User: The target is V-type ATP synthase subunit D from Lentzea, and the starting design is an 81-residue minibinder. How does it sit?

Target: MSAMRVPSGRSGRQWLRGRLDSAEHAAALLEQKLRALRAEQRRLAEAAARTHSELVAQAEETKTWALRAALTAGRRGMRLAGSGAEADVTIFWATTAGVRHPTGITCSMPADVIGGPTGSSVARAVLEQRRTLDAALRHAVATAALHRLTAEADTTQRRVRVLRRHWAPLLREALARVDLELEEREQAENLRHRIALNADRSRAAE

Starting design: MALFEIDIELKPKKGKKYPKEWEKGIKKANKDLKKFKKNKKKKNILLPFEVLAAAISKLLSNPPGDSDEEIKIKLRFVPPK

The predicted pose of the binder on its target:
């Protein structure tokens, strides 16, 4: 890293104080942001685990009812029951500590014709399959949100470390050197003033 | 022992203009879902939905700008060959 270019004297001290204050202020703001990100990260990790468990449980329901449907309605009945349905999926977003992330998802399907000649096991299998889709989408949202906030938290933490462990100490050290230099100049100037004052007093006494 | 399969496809909403990264993400997600269908060791109910969840999560990692995005998901039972 190149030597930092700093004006000398009182201007240099002012510049360094400004830079140090800015670095410390930025670090404090980033630490506040980091605490918010870590809190949300913990909440989202819990949500990702919970939604995964719900997905697993729901998939078992779909498996149970799909097997029952296949055994009672046969291959043709299953094909007729399952064809053509499309879900409209809408994703909602919010911002946490400057990070845009998904917060929710809605899954809308046309009203299905449940019942009639397809049988109750087929209707239930279709319902459970739709519920499993919804669980998968909720898990995907939680996972994506967790990933985005984790990445930003890690980035923010690195930025705090650079400010606290590199820039602030460098600026404090530079400031200390300039403060010492200015103190030495002030002492030399005070000595010159005392010499001049003593010379004036000596002249007036004669 | 599979009596059926789950077929999942992501479709862009007709008439909606998506950012190029999102269009690529949808294509990638469908490619991953098709690769899964050829994997004979993973023919159960949970795995297609886990592949779907992972694909959607990747898609959501590239946000589409300021508006809500809509996707169509086709979901159906498919009898075995």
């Amino acid at each position: 890293m190149s030597a930092m270019r700093v004006p000398s004297g009182r201007s240099g001290r002012q510049w360094l104080r400004g830079r140090l204050d800015s670095a410390e202020h930025a670090a404090a703001l980033l630490e506040q942001k980091l605490r918010a990100l870590r809190a949300e990260q913990r909440r989202l990790a819990e949500a990702a685990a919970r939604t995964h468990s719900e997905l697993v449980a729901q998939a078992e329901e779909t498996k149970t009812w799909a097997l029952r449907a296949a055994l009672t309605a046969g291959r043709r009945g299953m094909r007729l029951a399952g064809s053509g349905a499309e879900a409209d999926v809408t994703i909602f977003w919010a911002t946490t500590a400057g990070v845009r992330h998904p917060t929710g998802i809605t899954c809308s399907m046309p009203a299905d014709v449940i019942g009639g000649p397809t049988g109750s096991s087929v209707a239930r299998a279709v319902l459970e399959q739709r519920r499993t889709l919804d669980a998968a989408l909720r898990h995907a949202v939680a996972t994506a949100a967790l990933h985005r906030l984790t990445a930003e938290a890690d980035t923010t933490q690195r930025r705090v470390r650079v400010l606290r462990r590199h820039w602030a100490p460098l600026l404090r050290e530079a400031l200390a050197r300039v403060d010492l230099e200015l103190e030495e100049r002030e002492q030399a100037e005070n000595l010159r003033h005392r010499i001049a004052l003593n010379a004036d007093r000596s002249r007036a006494a004669e | 022992m599979a009596l059926f399969e789950i077929d999942i496809e992501l479709k862009p909403k007709k008439g909606k203009k998506y950012p190029k990264e999102w269009e690529k993400g949808i294509k990638k997600a469908n490619k991953d879902l098709k690769k899964f269908k050829k994997n004979k060791k993973k023919k159960n109910i949970l795995l297609p939905f886990e592949v779907l969840a992972a694909a959607i999560s990747k898609l959501l990692s590239n946000p589409p700008g300021d508006s809500d995005e809509e996707i169509k998901i086709k979901l159906r039972f498919v009898p075995p060959k």

Model: The binder's second helix lies across the target's helices, while its second strand pairs with the target strand running through Ala87, Val89 and Ile91. Both ends of the binder lie near target Ala66 to Arg79. All structures and effects on binding here come from prediction, not measurement. Each round mutates the template, meaning the best design so far.

User: How would you describe the impact of Leu60 to Ala and Ile73 to Arg on binding?

Model: Strongly negative, the prediction says. Leu60, on the second helix, nestles among target Ile91, Trp93, Pro102, Val141 and Ala144; alanine reaches only Pro102. Arginine gives up Ile73's hydrophobic contacts with target Val89, Leu133 and Leu137, and the strand pairing frays. Either mutation could be responsible.

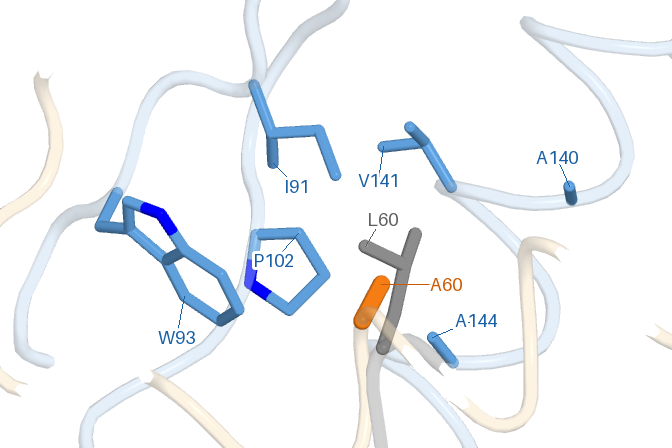
Leu60 to Ala near target Ile91, Trp93 and Pro102, with the old side chain gray, the new one orange and target residues blue. Dashes in these pictures mark polar contacts in a single prediction; the text counts only contacts that most of the models share.

User: Is binding lost with Leu3 to Val and Lys11 to Tyr?

Model: No, it is predicted to be preserved. Near the binder's N-terminus, valine trades target Ala70 and Leu71 for Ala66 while keeping Leu67. Tyr11, on the first strand, forfeits the salt bridge to target Glu86, which therefore seems dispensable.

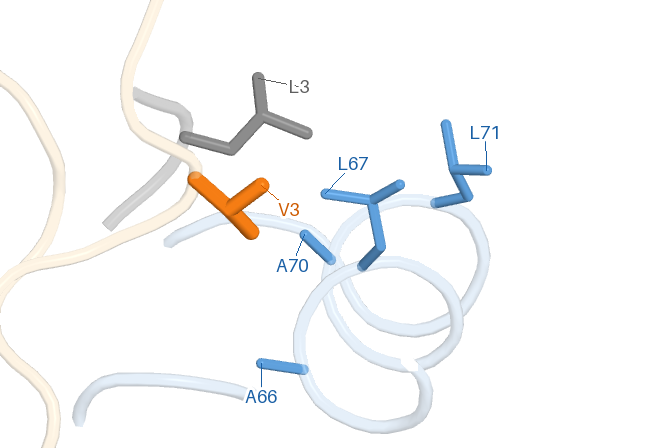
Leu3 to Val beside target Ala66, Leu67, Ala70 and Leu71.

User: Do Ile56 to Ser and Pro64 to Tyr make the binder stick better?

Model: No, they make modelled binding much worse. Ile56 rests on target Ala140, which the small, polar serine only grazes. In the loop after the helix, Tyr64 loses proline's contact with target Trp93, and binder Pro63 comes away too. Lost helix packing, a reshaped loop or both could explain it.

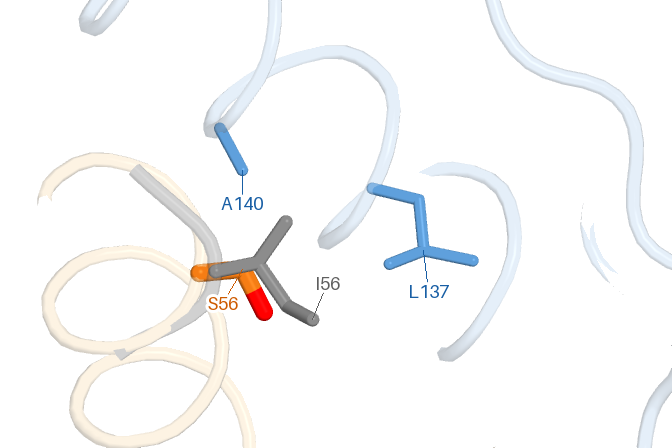
Ile56 to Ser near target Leu137 and Ala140.

User: Is the variant with Pro63 to Lys and Asp66 to Ser predicted to bind more strongly?

Model: No, it appears comparable in the prediction. In that same loop, Lys63 replaces proline's packing against target Trp93 and Arg148 with a backbone hydrogen bond to Arg148, perhaps an even trade. Binder residue 66 hardly meets target Arg100 either way.

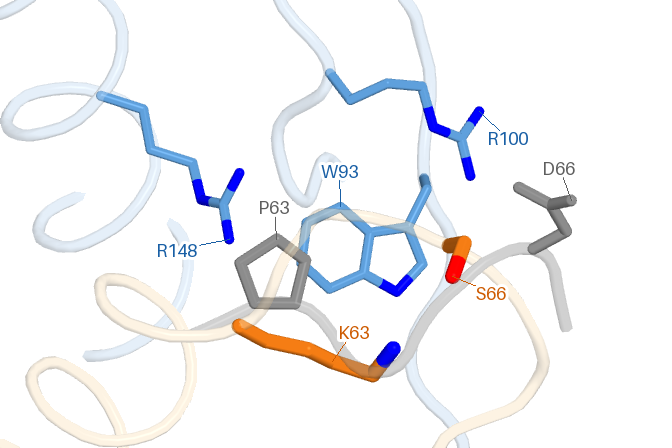
Pro63 to Lys and Asp66 to Ser near target Trp93, Arg100 and Arg148.

User: Is binding preserved, improved or reduced following Leu52 to Asp and Pro79 to Tyr?

Model: Reduced, as modelled. Leu52 only brushes target Leu133, but aspartate puts a charge near that hydrophobic residue. In the binder's tail, Tyr79 leaves target Arg75 and Arg79 for Ala81 and Gly82. The whole binder shifts, pulling its Ile45 off the target, and either mutation might drive that.

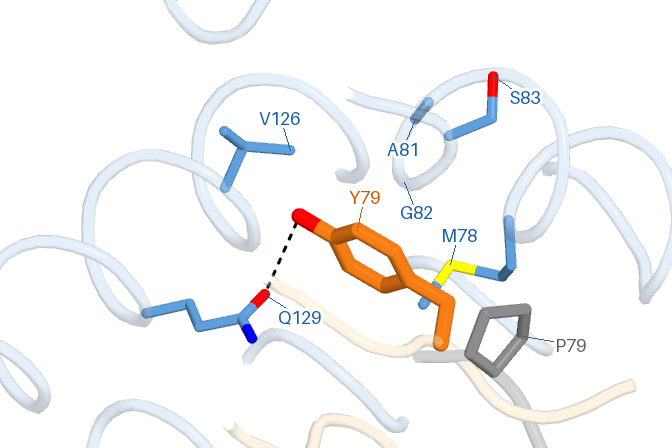
Pro79 to Tyr near target Ala81 and Gly82, with the old binder laid onto the new pose.

User: What impact do Leu60 to Phe and Pro79 to Arg have?

Model: Negligible, most likely, going by the prediction. Phenylalanine keeps all of leucine's partners, so the pocket apparently accepts a larger hydrophobic group. Binder Arg79 approaches the like charges of target Arg75 and Arg79, and binder Pro80 loses its hydrogen bond, without evident net cost.

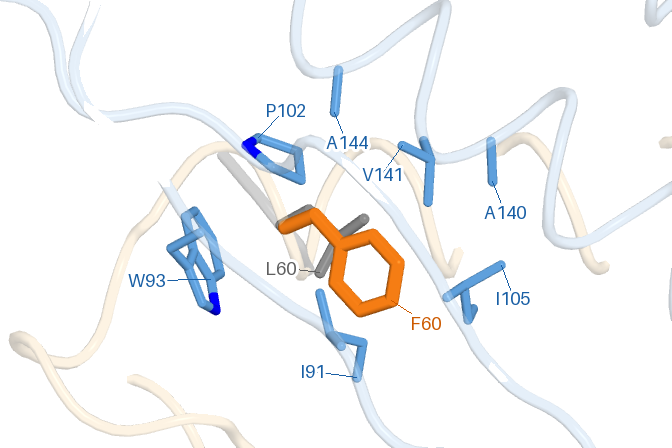
Leu60 to Phe among target Ile91, Trp93, Pro102, Val141 and Ala144.

User: Is binding lost with Leu52 to Ser and Ile71 to Phe?

Model: No, predicted binding holds. Ser52 makes no lasting contact, but leucine offers little there anyway. On the second strand, Phe71 keeps the backbone pairing with target Val89 and also reaches Ile91, though binder Glu69 loses its pairing with Ile91.

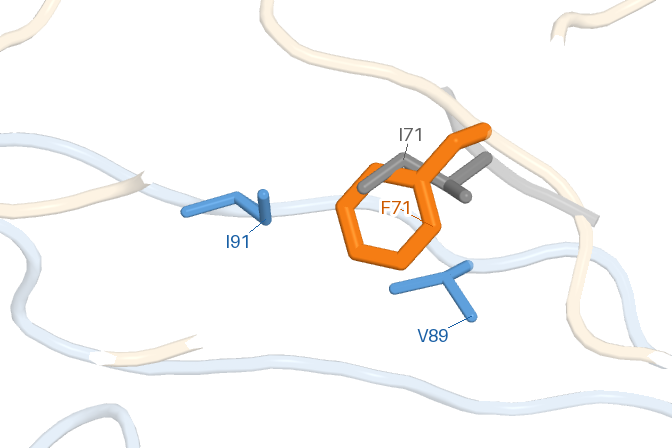
Ile71 to Phe beside target Val89 and Ile91.

User: Do Ala53 to Ser and Asp68 to Pro tighten binding?

Model: No, computed binding stays roughly where it is. Serine is small enough to keep the helix's contact with target Ala136, and hydrogen-bonds to the backbone of Ala136 and Ala140. Pro68, just before the strand, gives up target Phe92, possibly offsetting any gain.

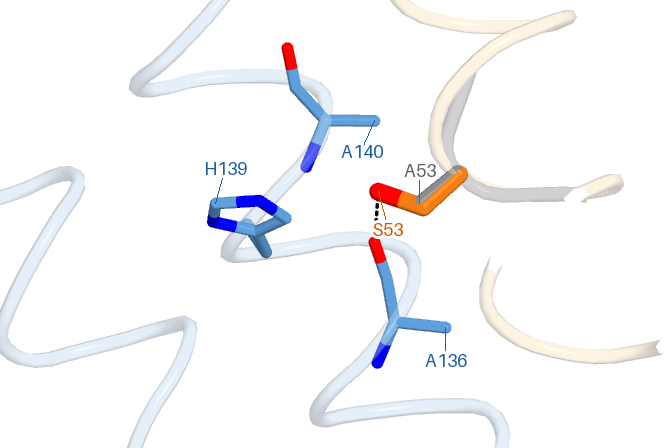
Ala53 to Ser near target Ala136, His139 and Ala140.

User: Is the variant with Glu69 to Thr and Lys74 to Ser predicted to bind more strongly?

Model: Yes, it is predicted to bind more strongly, and becomes the template. Thr69 keeps the backbone hydrogen bond to target Ile91 and adds side-chain contact with it. Ser74 largely lets go of target Glu86. Threonine's branched side chain favors strands and may steady the pairing, though neither mutation is tried alone.

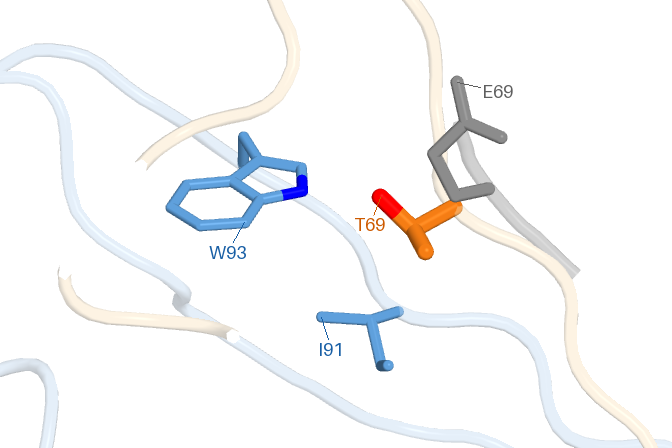
Glu69 to Thr beside target Ile91 and Trp93.

User: Is binding preserved, improved or reduced following Glu70 to Leu and Arg76 to Phe?

Model: Preserved, according to the prediction. Glu70 scarcely reaches the target strand, whereas Leu70 pairs with target Val89 and touches Ile91. Phe76 meets target Gly82 just as arginine does. Binder Gly65 loses its hydrogen bond to target Arg100, and the added hydrophobicity brings no net benefit.

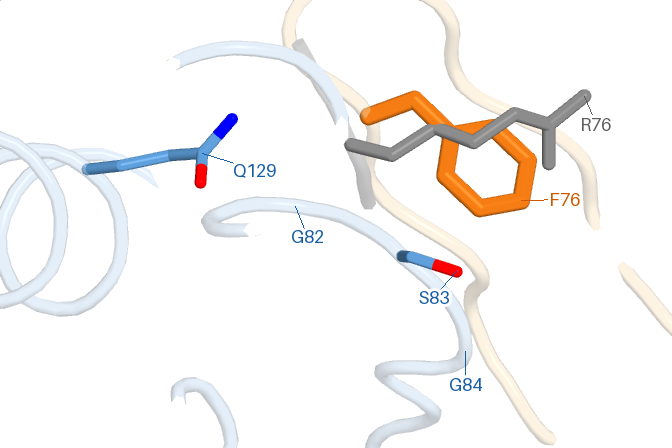
Arg76 to Phe near target Gly82 and Gln129.

User: How would you describe the impact of Glu50 to Lys and Phe77 to Asn?

Model: Negligible, as computed. Lys50, on the helix, loses the hydrogen bond to target His52. At the strand's end, Asn77 gives up phenylalanine's contacts with target Ala66, Met78, Ala125 and Val126, but hydrogen-bonds to Gln129. The ring seems less necessary than its broad contact suggests.

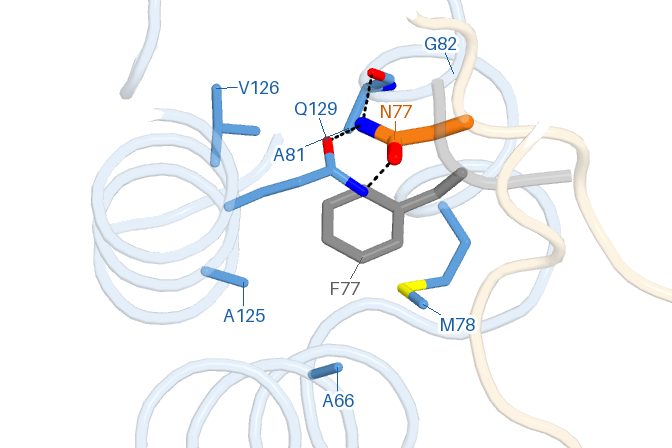
Phe77 to Asn near target Met78, Gly82 and Gln129.

User: Is binding lost with Phe49 to Val and Leu60 to Ile?

Model: Yes, predicted binding declines. Phe49 spans target Thr132, Leu133 and Ala136, while the shorter valine reaches only Thr132. Ile60 stays in the pocket but misses target Trp93, which leucine and phenylalanine both touch. Reach may matter at either helix position.

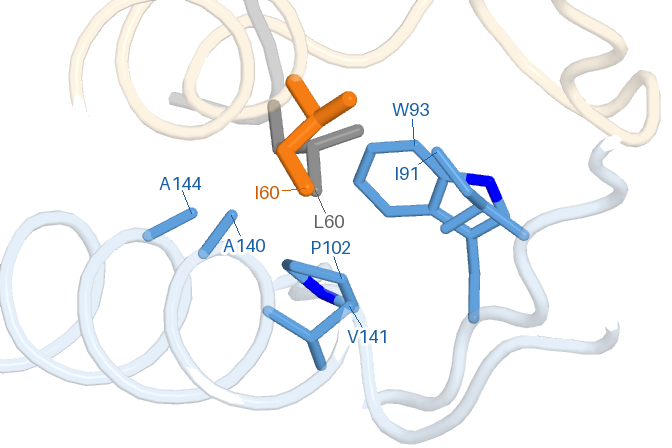
Leu60 to Ile among target Ile91, Trp93, Pro102 and Val141.

User: Do Ile73 to Val and Phe77 to Ile make the binder stick better?

Model: Yes, they improve predicted binding, and the template now carries them alongside Thr69 and Ser74. Val73 keeps its pairing with target Ala87 and its contact with Leu133, while Ile77 retains only target Gln129. Both touch less, so their own contacts don't explain the gain. These strand-favoring residues may let the binder settle differently: its Glu5 gains a salt bridge to target Arg75, and its Ser67 a backbone hydrogen bond to target Arg100.

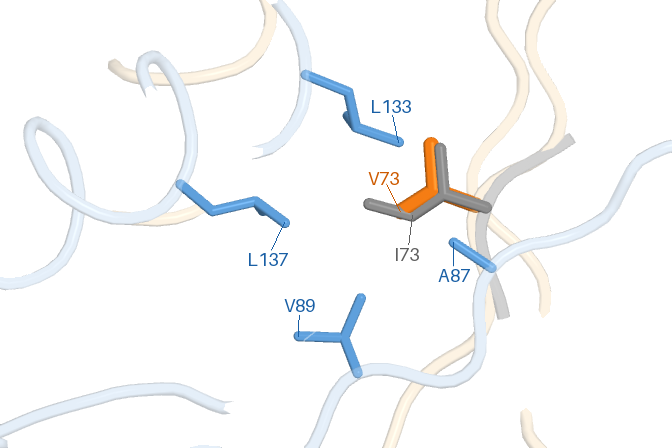
Ile73 to Val near target Ala87, Val89, Leu133 and Leu137.

User: Is the variant with Ser57 to Leu and Val73 to Lys predicted to bind more strongly?

Model: No, it is predicted to bind far more weakly. Leu57 loses serine's hydrogen bond to the backbone of target Ala144 and moves from Ala140 toward His147. Lys73 loses target Leu133 and the pairing with Ala87. This echoes Arg73, suggesting that a long, positive side chain suits this hydrophobic spot poorly, although both come with another mutation.

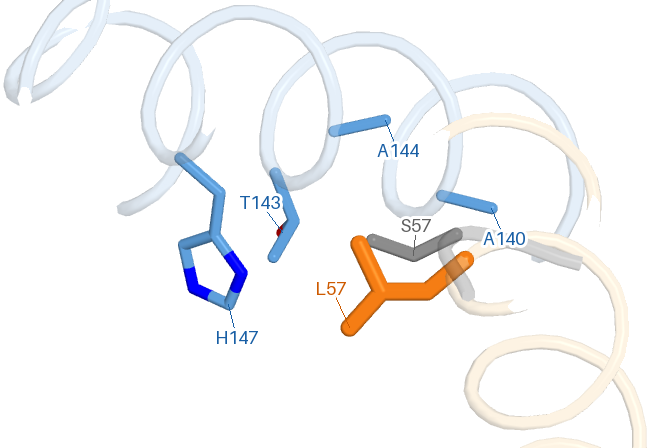
Ser57 to Leu near target Ala140, Thr143, Ala144 and His147.

User: Is binding preserved, improved or reduced following Leu46 to Phe and Pro63 to Ala?

Model: Reduced, in the prediction. Leu46, early in the helix, fits against target Leu55, Val56 and Ala59; phenylalanine keeps only Ala59. Ala63 still touches target Trp93 and hydrogen-bonds to Arg148 through its backbone. Since lysine is tolerated at 63, the ring's poorer fit at 46 is the likelier cause.

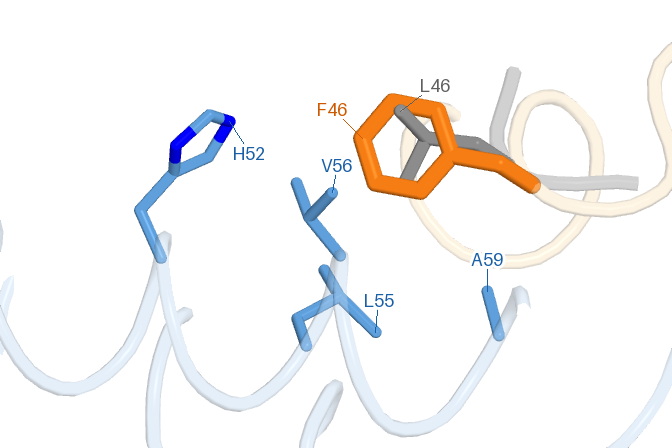
Leu46 to Phe beside target Leu55, Val56 and Ala59.

User: What impact do Phe49 to Arg and Lys81 to Asn have?

Model: Strongly negative, as modelled. Arg49 abandons target Thr132, Leu133 and Ala136 and turns toward Leu55, Val56 and Ala59. Asn81, the binder's last residue, nearly loses target Arg75. Together with the Val49 result, this suggests that the patch favors a large hydrophobic group, though Asn81 may contribute.

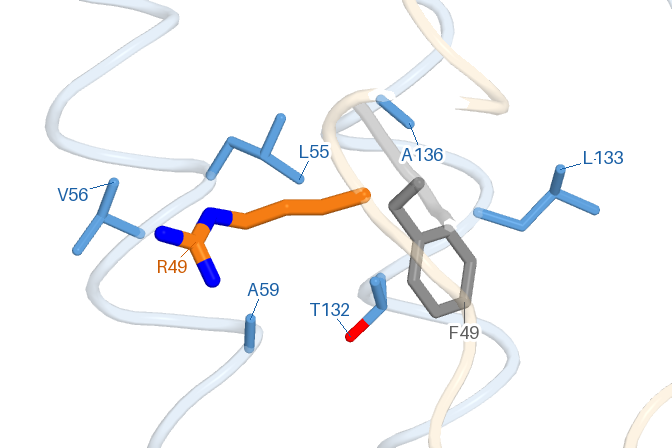
Phe49 to Arg near target Leu55, Ala59, Leu133 and Ala136.

User: Is binding lost with Asp66 to Tyr and Ile77 to Ser?

Model: Yes, computed binding declines. Tyr66 keeps the loop's backbone hydrogen bond to target Arg100. Ser77 swaps packing against target Gln129 for a hydrogen bond, and binder Glu5 loses its salt bridge to target Arg75. Asn77 makes a similar swap without net loss in an earlier template, so polarity alone is an incomplete explanation.

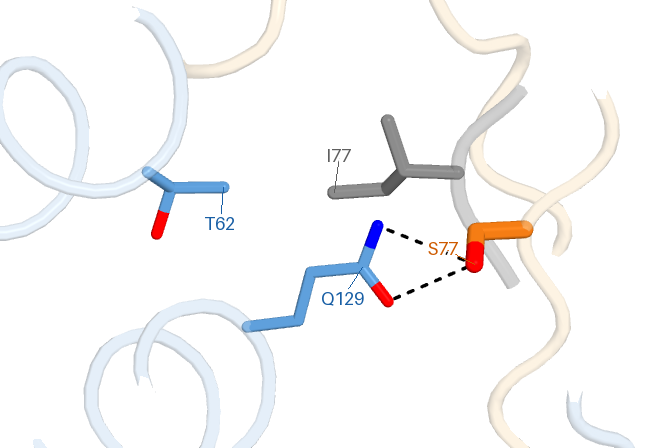
Ile77 to Ser near target Thr62 and Gln129.

User: Do Glu50 to His and Ser57 to Ala strengthen binding?

Model: No, they make predicted binding worse. His50 touches target Leu55 instead of hydrogen-bonding to His52. Ala57 still meets target Ala140 and Thr143 but has no hydroxyl for the backbone of Ala144. Lys50 also loses the His52 bond without net harm, which points tentatively to the serine.

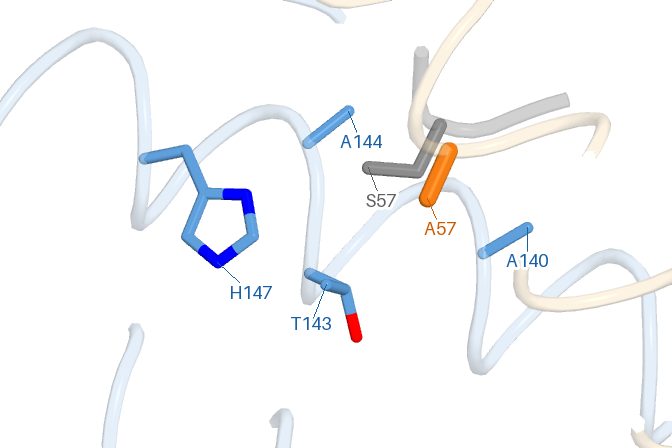
Ser57 to Ala near target Ala140, Thr143 and Ala144.

User: Which design comes out best overall?

Model: The one combining Glu69 to Thr, Ile73 to Val, Lys74 to Ser and Phe77 to Ile, all on the second strand. It is predicted to bind far better than the start, with a confidently modelled interface.

Final design: MALFEIDIELKPKKGKKYPKEWEKGIKKANKDLKKFKKNKKKKNILLPFEVLAAAISKLLSNPPGDSDTEIKVSLRIVPPK

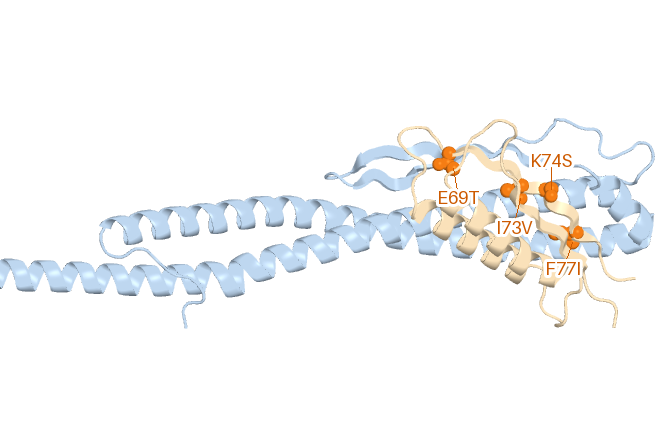
The final complex, with the target pale blue, the binder pale orange and side chains that differ from the start as orange spheres.

User: What does this target want from a binder?

Model: The predictions favor a closely fitted helix beside a paired strand, though mutations come in pairs, so individual roles are inferred.

On the binder's helix, they favor leucine at 46 against target Leu55, Val56 and Ala59, phenylalanine at 49 over target Leu133, and isoleucine at 56 against target Ala140. Position 57 suits serine, which can hydrogen-bond to the target backbone, and 60 suits leucine or phenylalanine, which reach target Trp93.

On the binder's strand, they favor backbone pairing with target Ala87, Val89 and Ile91, supported by branched side chains: threonine at 69, isoleucine at 71 and 77, and valine at 73, with serine at 74 alongside. Binder positions 3, 11, 70 and 76 appear more forgiving.

The predictions argue against positive charge at binder positions 49 and 73, shrinking the hydrophobic side chains at 49, 56 or 60, a ring at 46, and removing the hydroxyl at 57.